Side-chain swaps in a nanobody against a DjlA N-terminal domain

The surface that the nanobody covered was a patch of helices and loops on the co-chaperone DjlA N-terminal domain-containing protein from Bacillota. It mixed hydrophobic and aromatic side chains with several acidic ones, and the binder met it mostly through its CDR3 loop. All structures and binding effects described here, however plausible, were computed rather than measured.

Target sequence: MFLSQLSEKEKNAFISLSVHVSNSNGIFAEEEKVMIQEYCKEMGIPFFDANNAISMDEVVDVFKASELQIKKIVLLETLGLVYSDGEFDSGEKSFINDYAKKIGLTDADVEKTTVAIKEYLDALKKVTEVIA

Starting nanobody: QVQLVESGGGLVQAGDSLTLSCAASGRSFSKYSMGWFRQHPGKEREFVASISWDGDSTYYADSVKGRFTISRDDVKNMVYLQMNSLKPEDTAVYYCAARRVLRGFGFLRRLTYWGQGTQVTVSS

Residues are numbered sequentially along each chain, not by an antibody scheme. Every swap was in the binder, and each round was compared with the parent sequence, the best design up to that point.

In round 1, Gly106Tyr in CDR3 was predicted to make the nanobody bind more tightly. The glycine had formed a backbone hydrogen bond with the target's Met1, whereas the tyrosine lay against the target's Phe2 and Tyr120. Contact among aromatic rings probably outweighed the losses nearby, including the salt bridge from binder Arg103 to target Glu38. The swap entered the parent sequence.

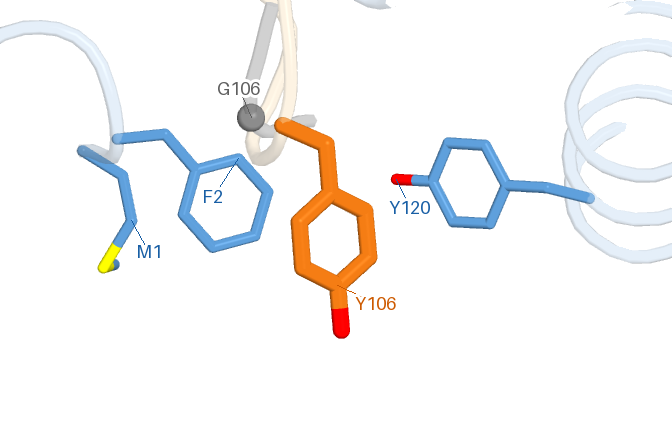
Gly106Tyr beside target Met1, Phe2 and Tyr120, with the old side chain in gray, the new one in orange and target residues in blue. Throughout, dashed lines are the polar contacts of just the one model drawn; some don't hold up in repeat predictions, and the text doesn't count them.

Round 2 paired Met34Arg in CDR1 with Val101Pro in CDR3, and the computed effect on binding was strongly unfavorable. No reliable complex emerged. Met34 had only grazed the target's Phe28, but Val101 had rested against target Glu31, Val34 and Met35, with a backbone hydrogen bond to Glu31. Proline stiffens a loop and lacks a backbone NH, which may have mattered, although the arginine could also have been responsible. Both were dropped.

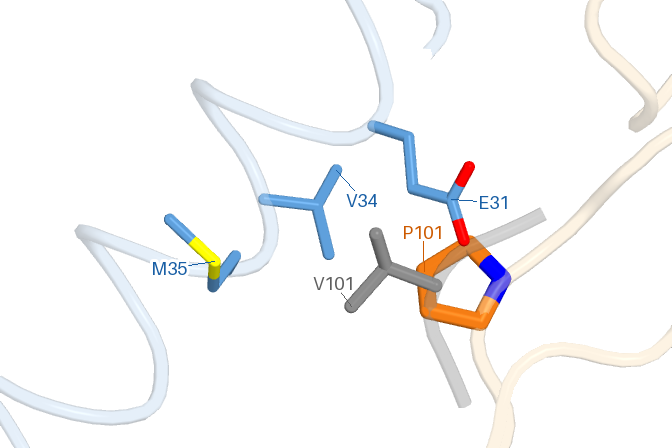
Val101Pro with target Glu31, Val34 and Met35.

Leu111Met, tried in CDR3 in round 3, was modelled as a large affinity-reducing change and was discarded. Both side chains merely brushed the target around Ser84, which explained little. However, binder Phe107 lost contact with target Gly80 and Leu121, and binder Leu108 lost its backbone bond to target Leu81. Leu111 may therefore have helped position its neighbors.

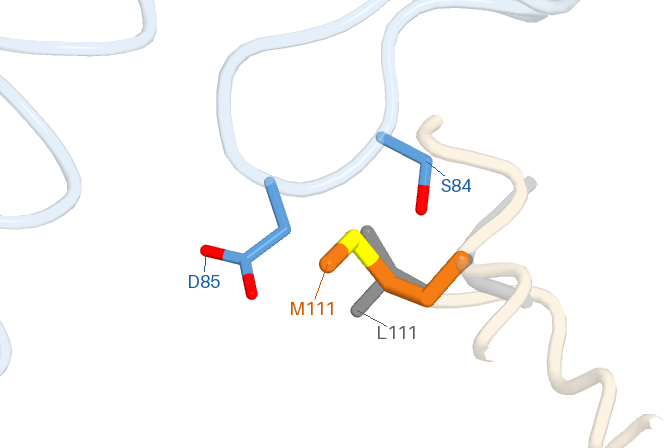
Leu111Met with target Ser84 and Asp85.

With Ser33Lys in CDR1, in round 4, the binder's predicted hold loosened sharply. The serine had sat against the target's Phe28 and hydrogen-bonded to its Glu31, while the lysine variant had no dependable placement. A positive charge might seem suited to a nearby glutamate, but the space was probably too tight for so long a side chain. Serine stayed.

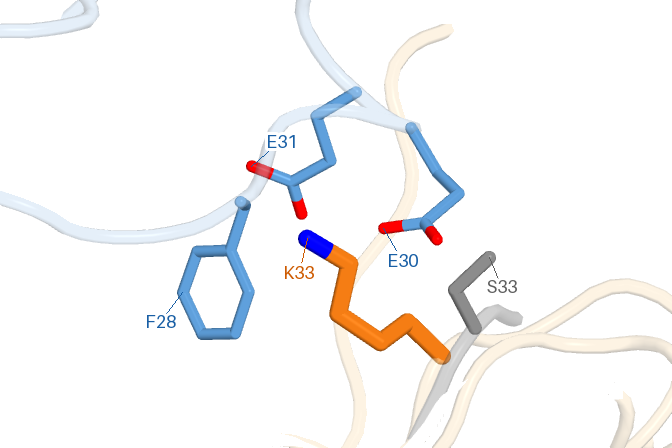
Ser33Lys with target Phe28, Glu30 and Glu31.

In round 5, Phe105Gly and Arg110Met, both in CDR3, were expected to leave the nanobody better able to bind. Position 105 went from touching the target's Met1 to skimming its Tyr120 and Leu124. Met110 gave up the arginine's bonds to target Ser22 and Glu92, kept the backbone bond to Leu81, and added contact with Glu31 and Met35. Meanwhile, binder Arg99 took up bonds to target Ser22 and Glu92, so one arginine apparently covered for the other. Both swaps were carried forward, their separate contributions unknown.

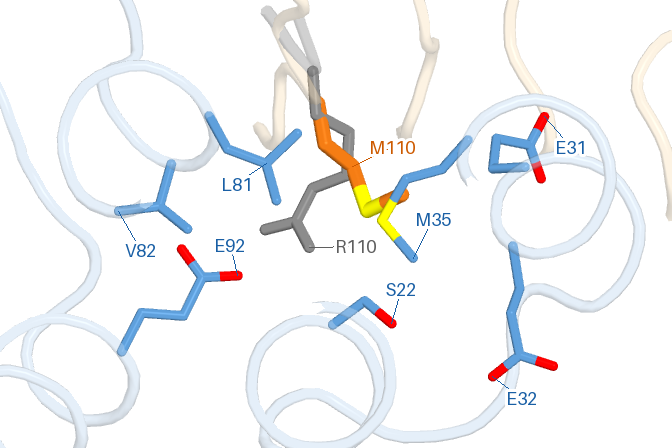
Arg110Met with target Ser22, Glu31, Met35, Leu81 and Glu92.

Round 6 combined Arg99Phe and Leu111Gln in CDR3, and the variant was predicted to bind far more loosely. It could not be placed with confidence. Phenylalanine could not reproduce Arg99's salt bridge to the target's Glu92 or its hydrogen bond to the Ser22 backbone. Yet position 111 had already proved sensitive by itself, so either swap might have sufficed. Neither was kept.

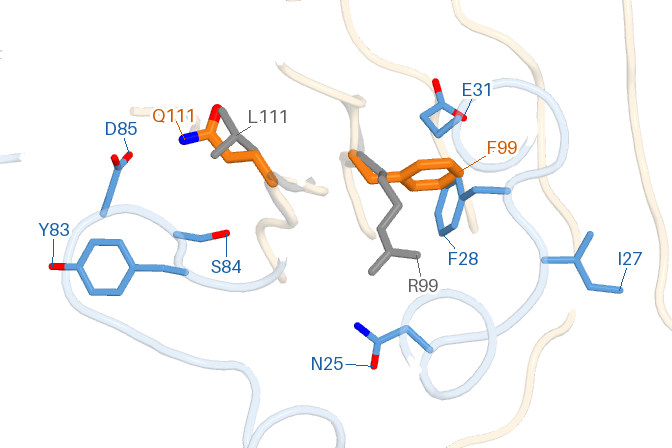
Arg99Phe and Leu111Gln, laid onto the parent's pose, with target Phe28, Glu31, Tyr83 and Ser84.

For round 7, with Gly35Arg in CDR1 and Arg100Tyr, Leu108Arg and Arg109Ser in CDR3, the modelled effect was highly unfavorable. No trustworthy complex formed, and the parent stood. Gly35 and Arg100 had made only glancing contacts, while Arg109 had leaned on the target's Leu121. Leu108 had nestled among target Met35, Glu38, Tyr39 and Leu81, a largely hydrophobic site where a charge was plausibly costly, though no single cause could be isolated.

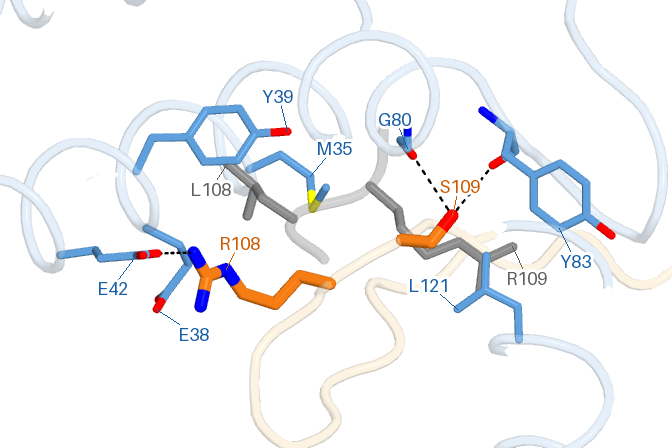
Leu108Arg and Arg109Ser with target Met35, Glu38, Tyr39 and Leu121.

Arg99Glu with Tyr106Gly, the CDR3 swaps of round 8, amounted to a severe loss of predicted affinity. The binder's position became uncertain, and both were rejected. The glycine removed a ring that by then touched the target's Met1, Phe2, Glu77 and Tyr120. The glutamate put a negative charge where arginine had paired with target Glu92. Since the starting design had docked with Gly106, charge repulsion seemed the likelier cause.

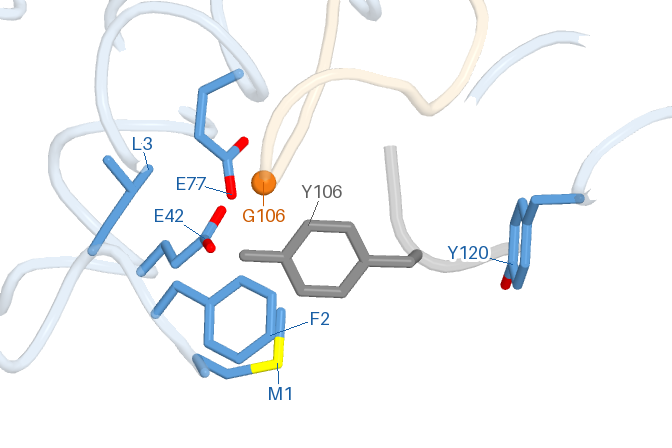
Tyr106Gly, laid onto the parent's pose, with target Met1, Phe2, Glu77 and Tyr120.

With Leu108Phe, Met110Leu, Thr112Ser and Tyr113Leu in round 9, the computed hold on the target was essentially unchanged. Among these CDR3 residues, Phe108 traded the target's Tyr39 for Val34, while Leu110 and Ser112 preserved the backbone bonds to target Leu81 and Ser84. Leu113 lost the tyrosine's contact with target Asp85, but binder Arg109 gained a bond to the target's Tyr83 backbone. Gains and losses may have cancelled, and the parent was retained.

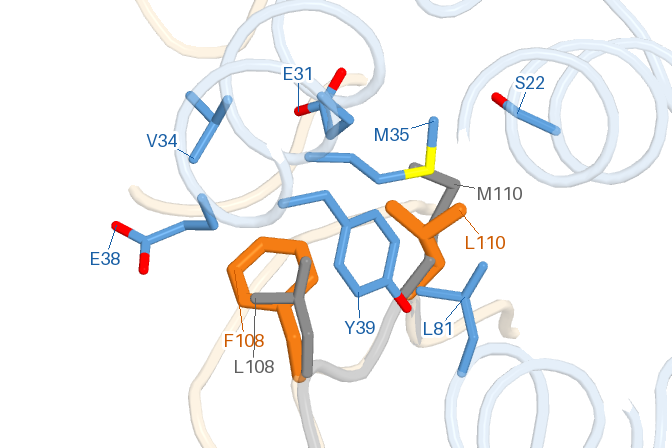
Met110Leu and Leu108Phe with target Ser22, Val34, Met35, Tyr39 and Leu81.

Round 10 brought Ser33Gly, Tyr59Phe, Arg100Ser and Arg103Lys, which were expected to leave the nanobody less able to bind. Gly33 kept a hydrogen bond to the target's Glu31 through its backbone but no longer touched Phe28. The shorter Lys103 reached only target Glu42, where arginine had also bridged to Glu38. These losses may have outweighed the new contact between Phe59, in CDR2, and target Ile27. Position 100 remained peripheral, and the set was discarded.

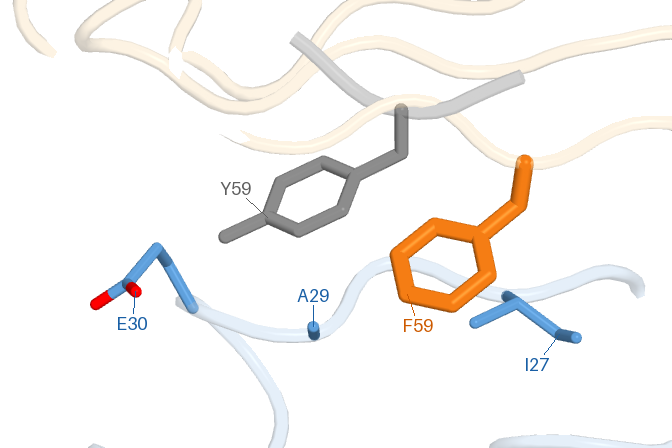
Tyr59Phe with target Ile27, Ala29 and Glu30.

In round 11, Ser33Ala, Tyr59Val, Tyr106Gly and Tyr113Arg together were predicted to give tighter binding. Ala33 fitted against the target's Phe28 and Glu31 without the serine's hydrogen bond, and Val59 touched target Ile27 instead of Ala29. Arg113 turned a hydrogen bond with target Asp85 into a salt bridge. Gly106 gave up the aromatic contacts but restored the backbone bond to target Met1, showing that the tyrosine was dispensable in this setting. All four entered the parent sequence, with the credit undivided.

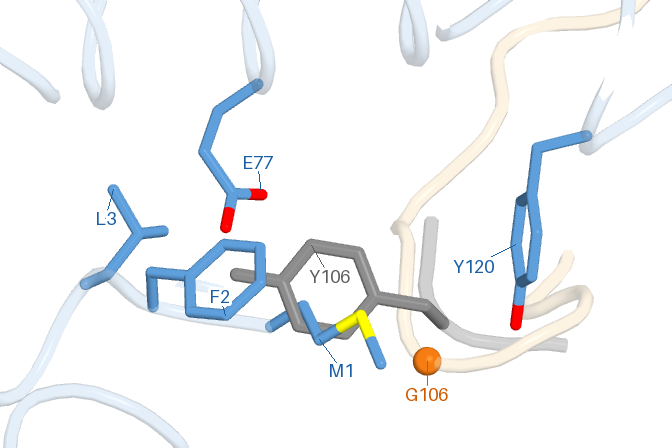
Tyr106Gly with target Met1, Phe2, Glu77 and Tyr120.

The swaps of round 12 were Ser52Ala in CDR2 and Arg99Lys, Gly105Thr and Leu108Tyr in CDR3, and their computed effect was very unfavorable. With no credible complex, all were dropped. Ser52 had scarcely met the target, but Arg99 had linked target Asn25, Phe28 and Glu92. Lysine keeps the charge without arginine's flat, multiply bonding tip. Added bulk at 105, beside target Tyr120, or at 108, beside target Tyr39, could equally have interfered.

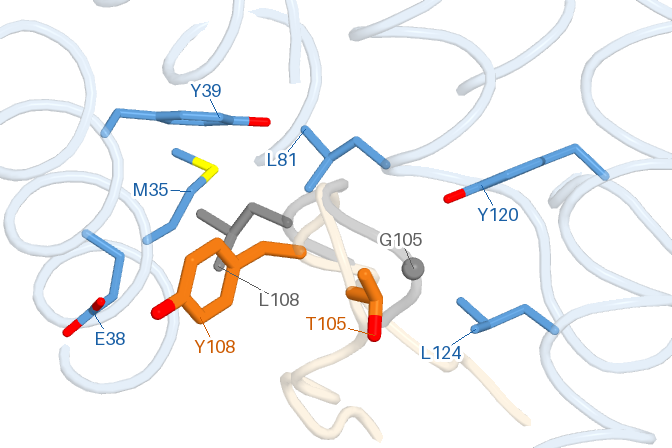
Leu108Tyr and Gly105Thr with target Met35, Tyr39, Tyr120 and Leu124.

In round 13, the CDR3 set Gly104Lys, Gly105Glu, Leu108Phe and Leu111Ile was modelled as strongly affinity-reducing. Lys104 found no lasting partner, and Ile111 drew back from the target's Ser84. Glu105 and Phe108 added contact with target Leu124 and Leu81, respectively, but binder Gly106 and Arg109 lost their bonds to the backbone of target Met1 and Tyr83. The loop had probably shifted, and the parent was kept.

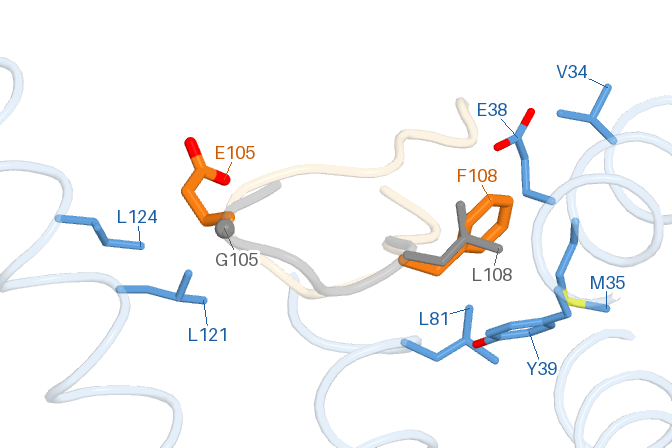
Leu108Phe and Gly105Glu with target Met35, Tyr39, Leu81 and Leu124.

With Gly35Asp and Leu108Tyr in round 14, the predicted hold loosened greatly. No convincing arrangement was found, so neither was adopted. Aspartate placed a charge where glycine had lain close to the target's Phe28, and tyrosine brought a hydroxyl toward target Met35 and Tyr39. Either could have clashed, although round 9 suggested that a ring alone could fit at 108.

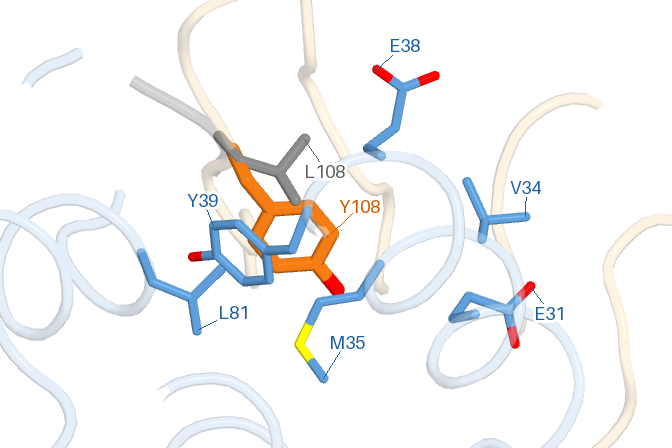
Leu108Tyr, laid onto the parent's pose, with target Met35, Glu38, Tyr39 and Leu81.

Round 15 joined Gly35Asp, Ser52Glu, Gly105Arg and Phe107His, which were expected to leave the nanobody much less able to bind. The complex could not be modelled reliably, and the parent stood. Phe107 had been lodged among the target's Met1, Leu76, Glu77, Ile117 and Tyr120, a mostly nonpolar site probably less suited to histidine. Glu52 also risked repulsion from target Glu30 and Glu31, and two glycines had gained charged side chains, so the cause remained open.

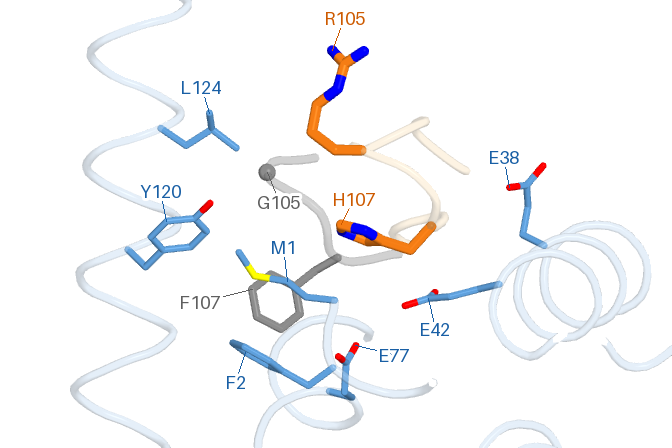
Gly105Arg and Phe107His, laid onto the parent's pose, with target Met1, Glu77, Tyr120 and Leu124.

Gly105Leu, alone in round 16, was predicted to make the nanobody bind more loosely. The leucine kept the backbone bond to the target's Tyr120 and added contact with its Leu124. As in round 13, however, binder Gly106 and Arg109 lost their bonds to target Met1 and Tyr83. A side chain here seemed to cost more in loop geometry than it returned in contact, and glycine stayed.

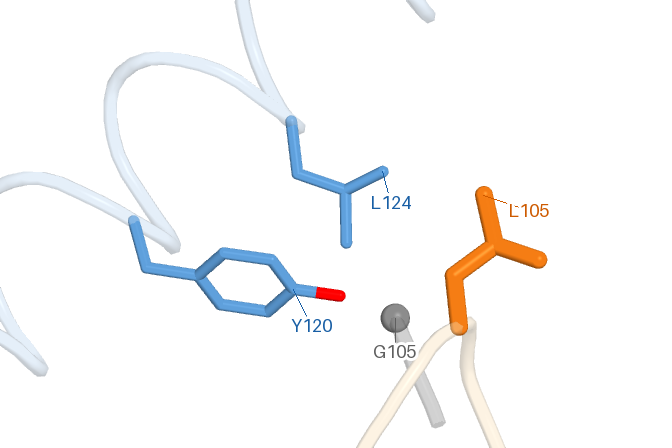
Gly105Leu with target Tyr120 and Leu124.

For Gly104Asp and Thr112Gln, in CDR3 in round 17, the computed effect on binding was favorable. Asp104 settled against the target's Leu124, which glycine had only skimmed. Gln112 kept the backbone bond to target Ser84 and, being longer than threonine, also reached the backbone of target Asn25. That extra link may have steadied the loop, though neither swap was tested alone. Both were kept.

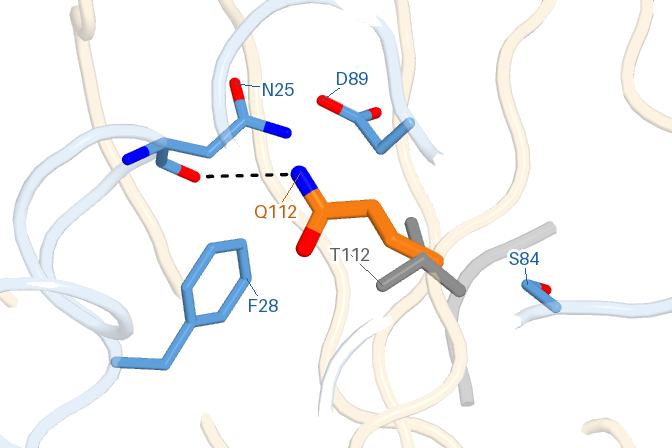
Thr112Gln with target Asn25, Phe28, Ser84 and Asp89.

The round 17 design was the best overall, with a confidently modelled interface and much stronger predicted binding than the start. It carried Ser33Ala, Tyr59Val, Gly104Asp, Phe105Gly, Arg110Met, Thr112Gln and Tyr113Arg, with position 106 back at glycine.

Final nanobody: QVQLVESGGGLVQAGDSLTLSCAASGRSFSKYAMGWFRQHPGKEREFVASISWDGDSTVYADSVKGRFTISRDDVKNMVYLQMNSLKPEDTAVYYCAARRVLRDGGFLRMLQRWGQGTQVTVSS

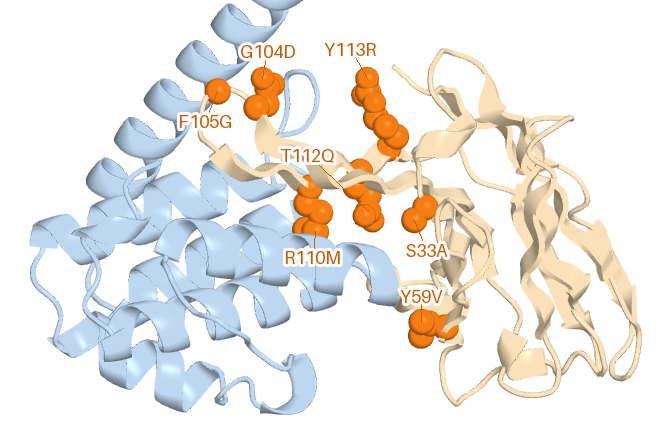
The whole final complex, with the target in pale blue, the binder in pale orange and side chains that differ from the start as orange spheres.

The predictions favored a binder with hydrophobic CDR3 side chains at the center of the interface: Phe107 against the target's Leu76, Ile117 and Tyr120, and Val101, Leu108 and Met110 around its Met35 and Leu81. Around these, they favored arginines facing acidic residues, with binder positions 99, 103 and 113 paired respectively with target Glu92, Glu38 and Glu42, and Asp85. The best design also had a small residue at 33, nonpolar Phe37, Phe47 and Val59 along the target's Asn25 to Phe28 loop, and a glutamine at 112 reaching that loop's backbone. Glycine at 105 and leucine at 111 appeared to support the shape of CDR3, while 106 accepted glycine or tyrosine depending on context.

The clearest swaps to avoid, each predicted to weaken binding on its own, were lysine at 33, leucine at 105 and methionine at 111. Replacing Arg99, putting a charge at 35, or placing a more polar residue at 107 or 108 always accompanied large predicted losses, but only in combination with other swaps.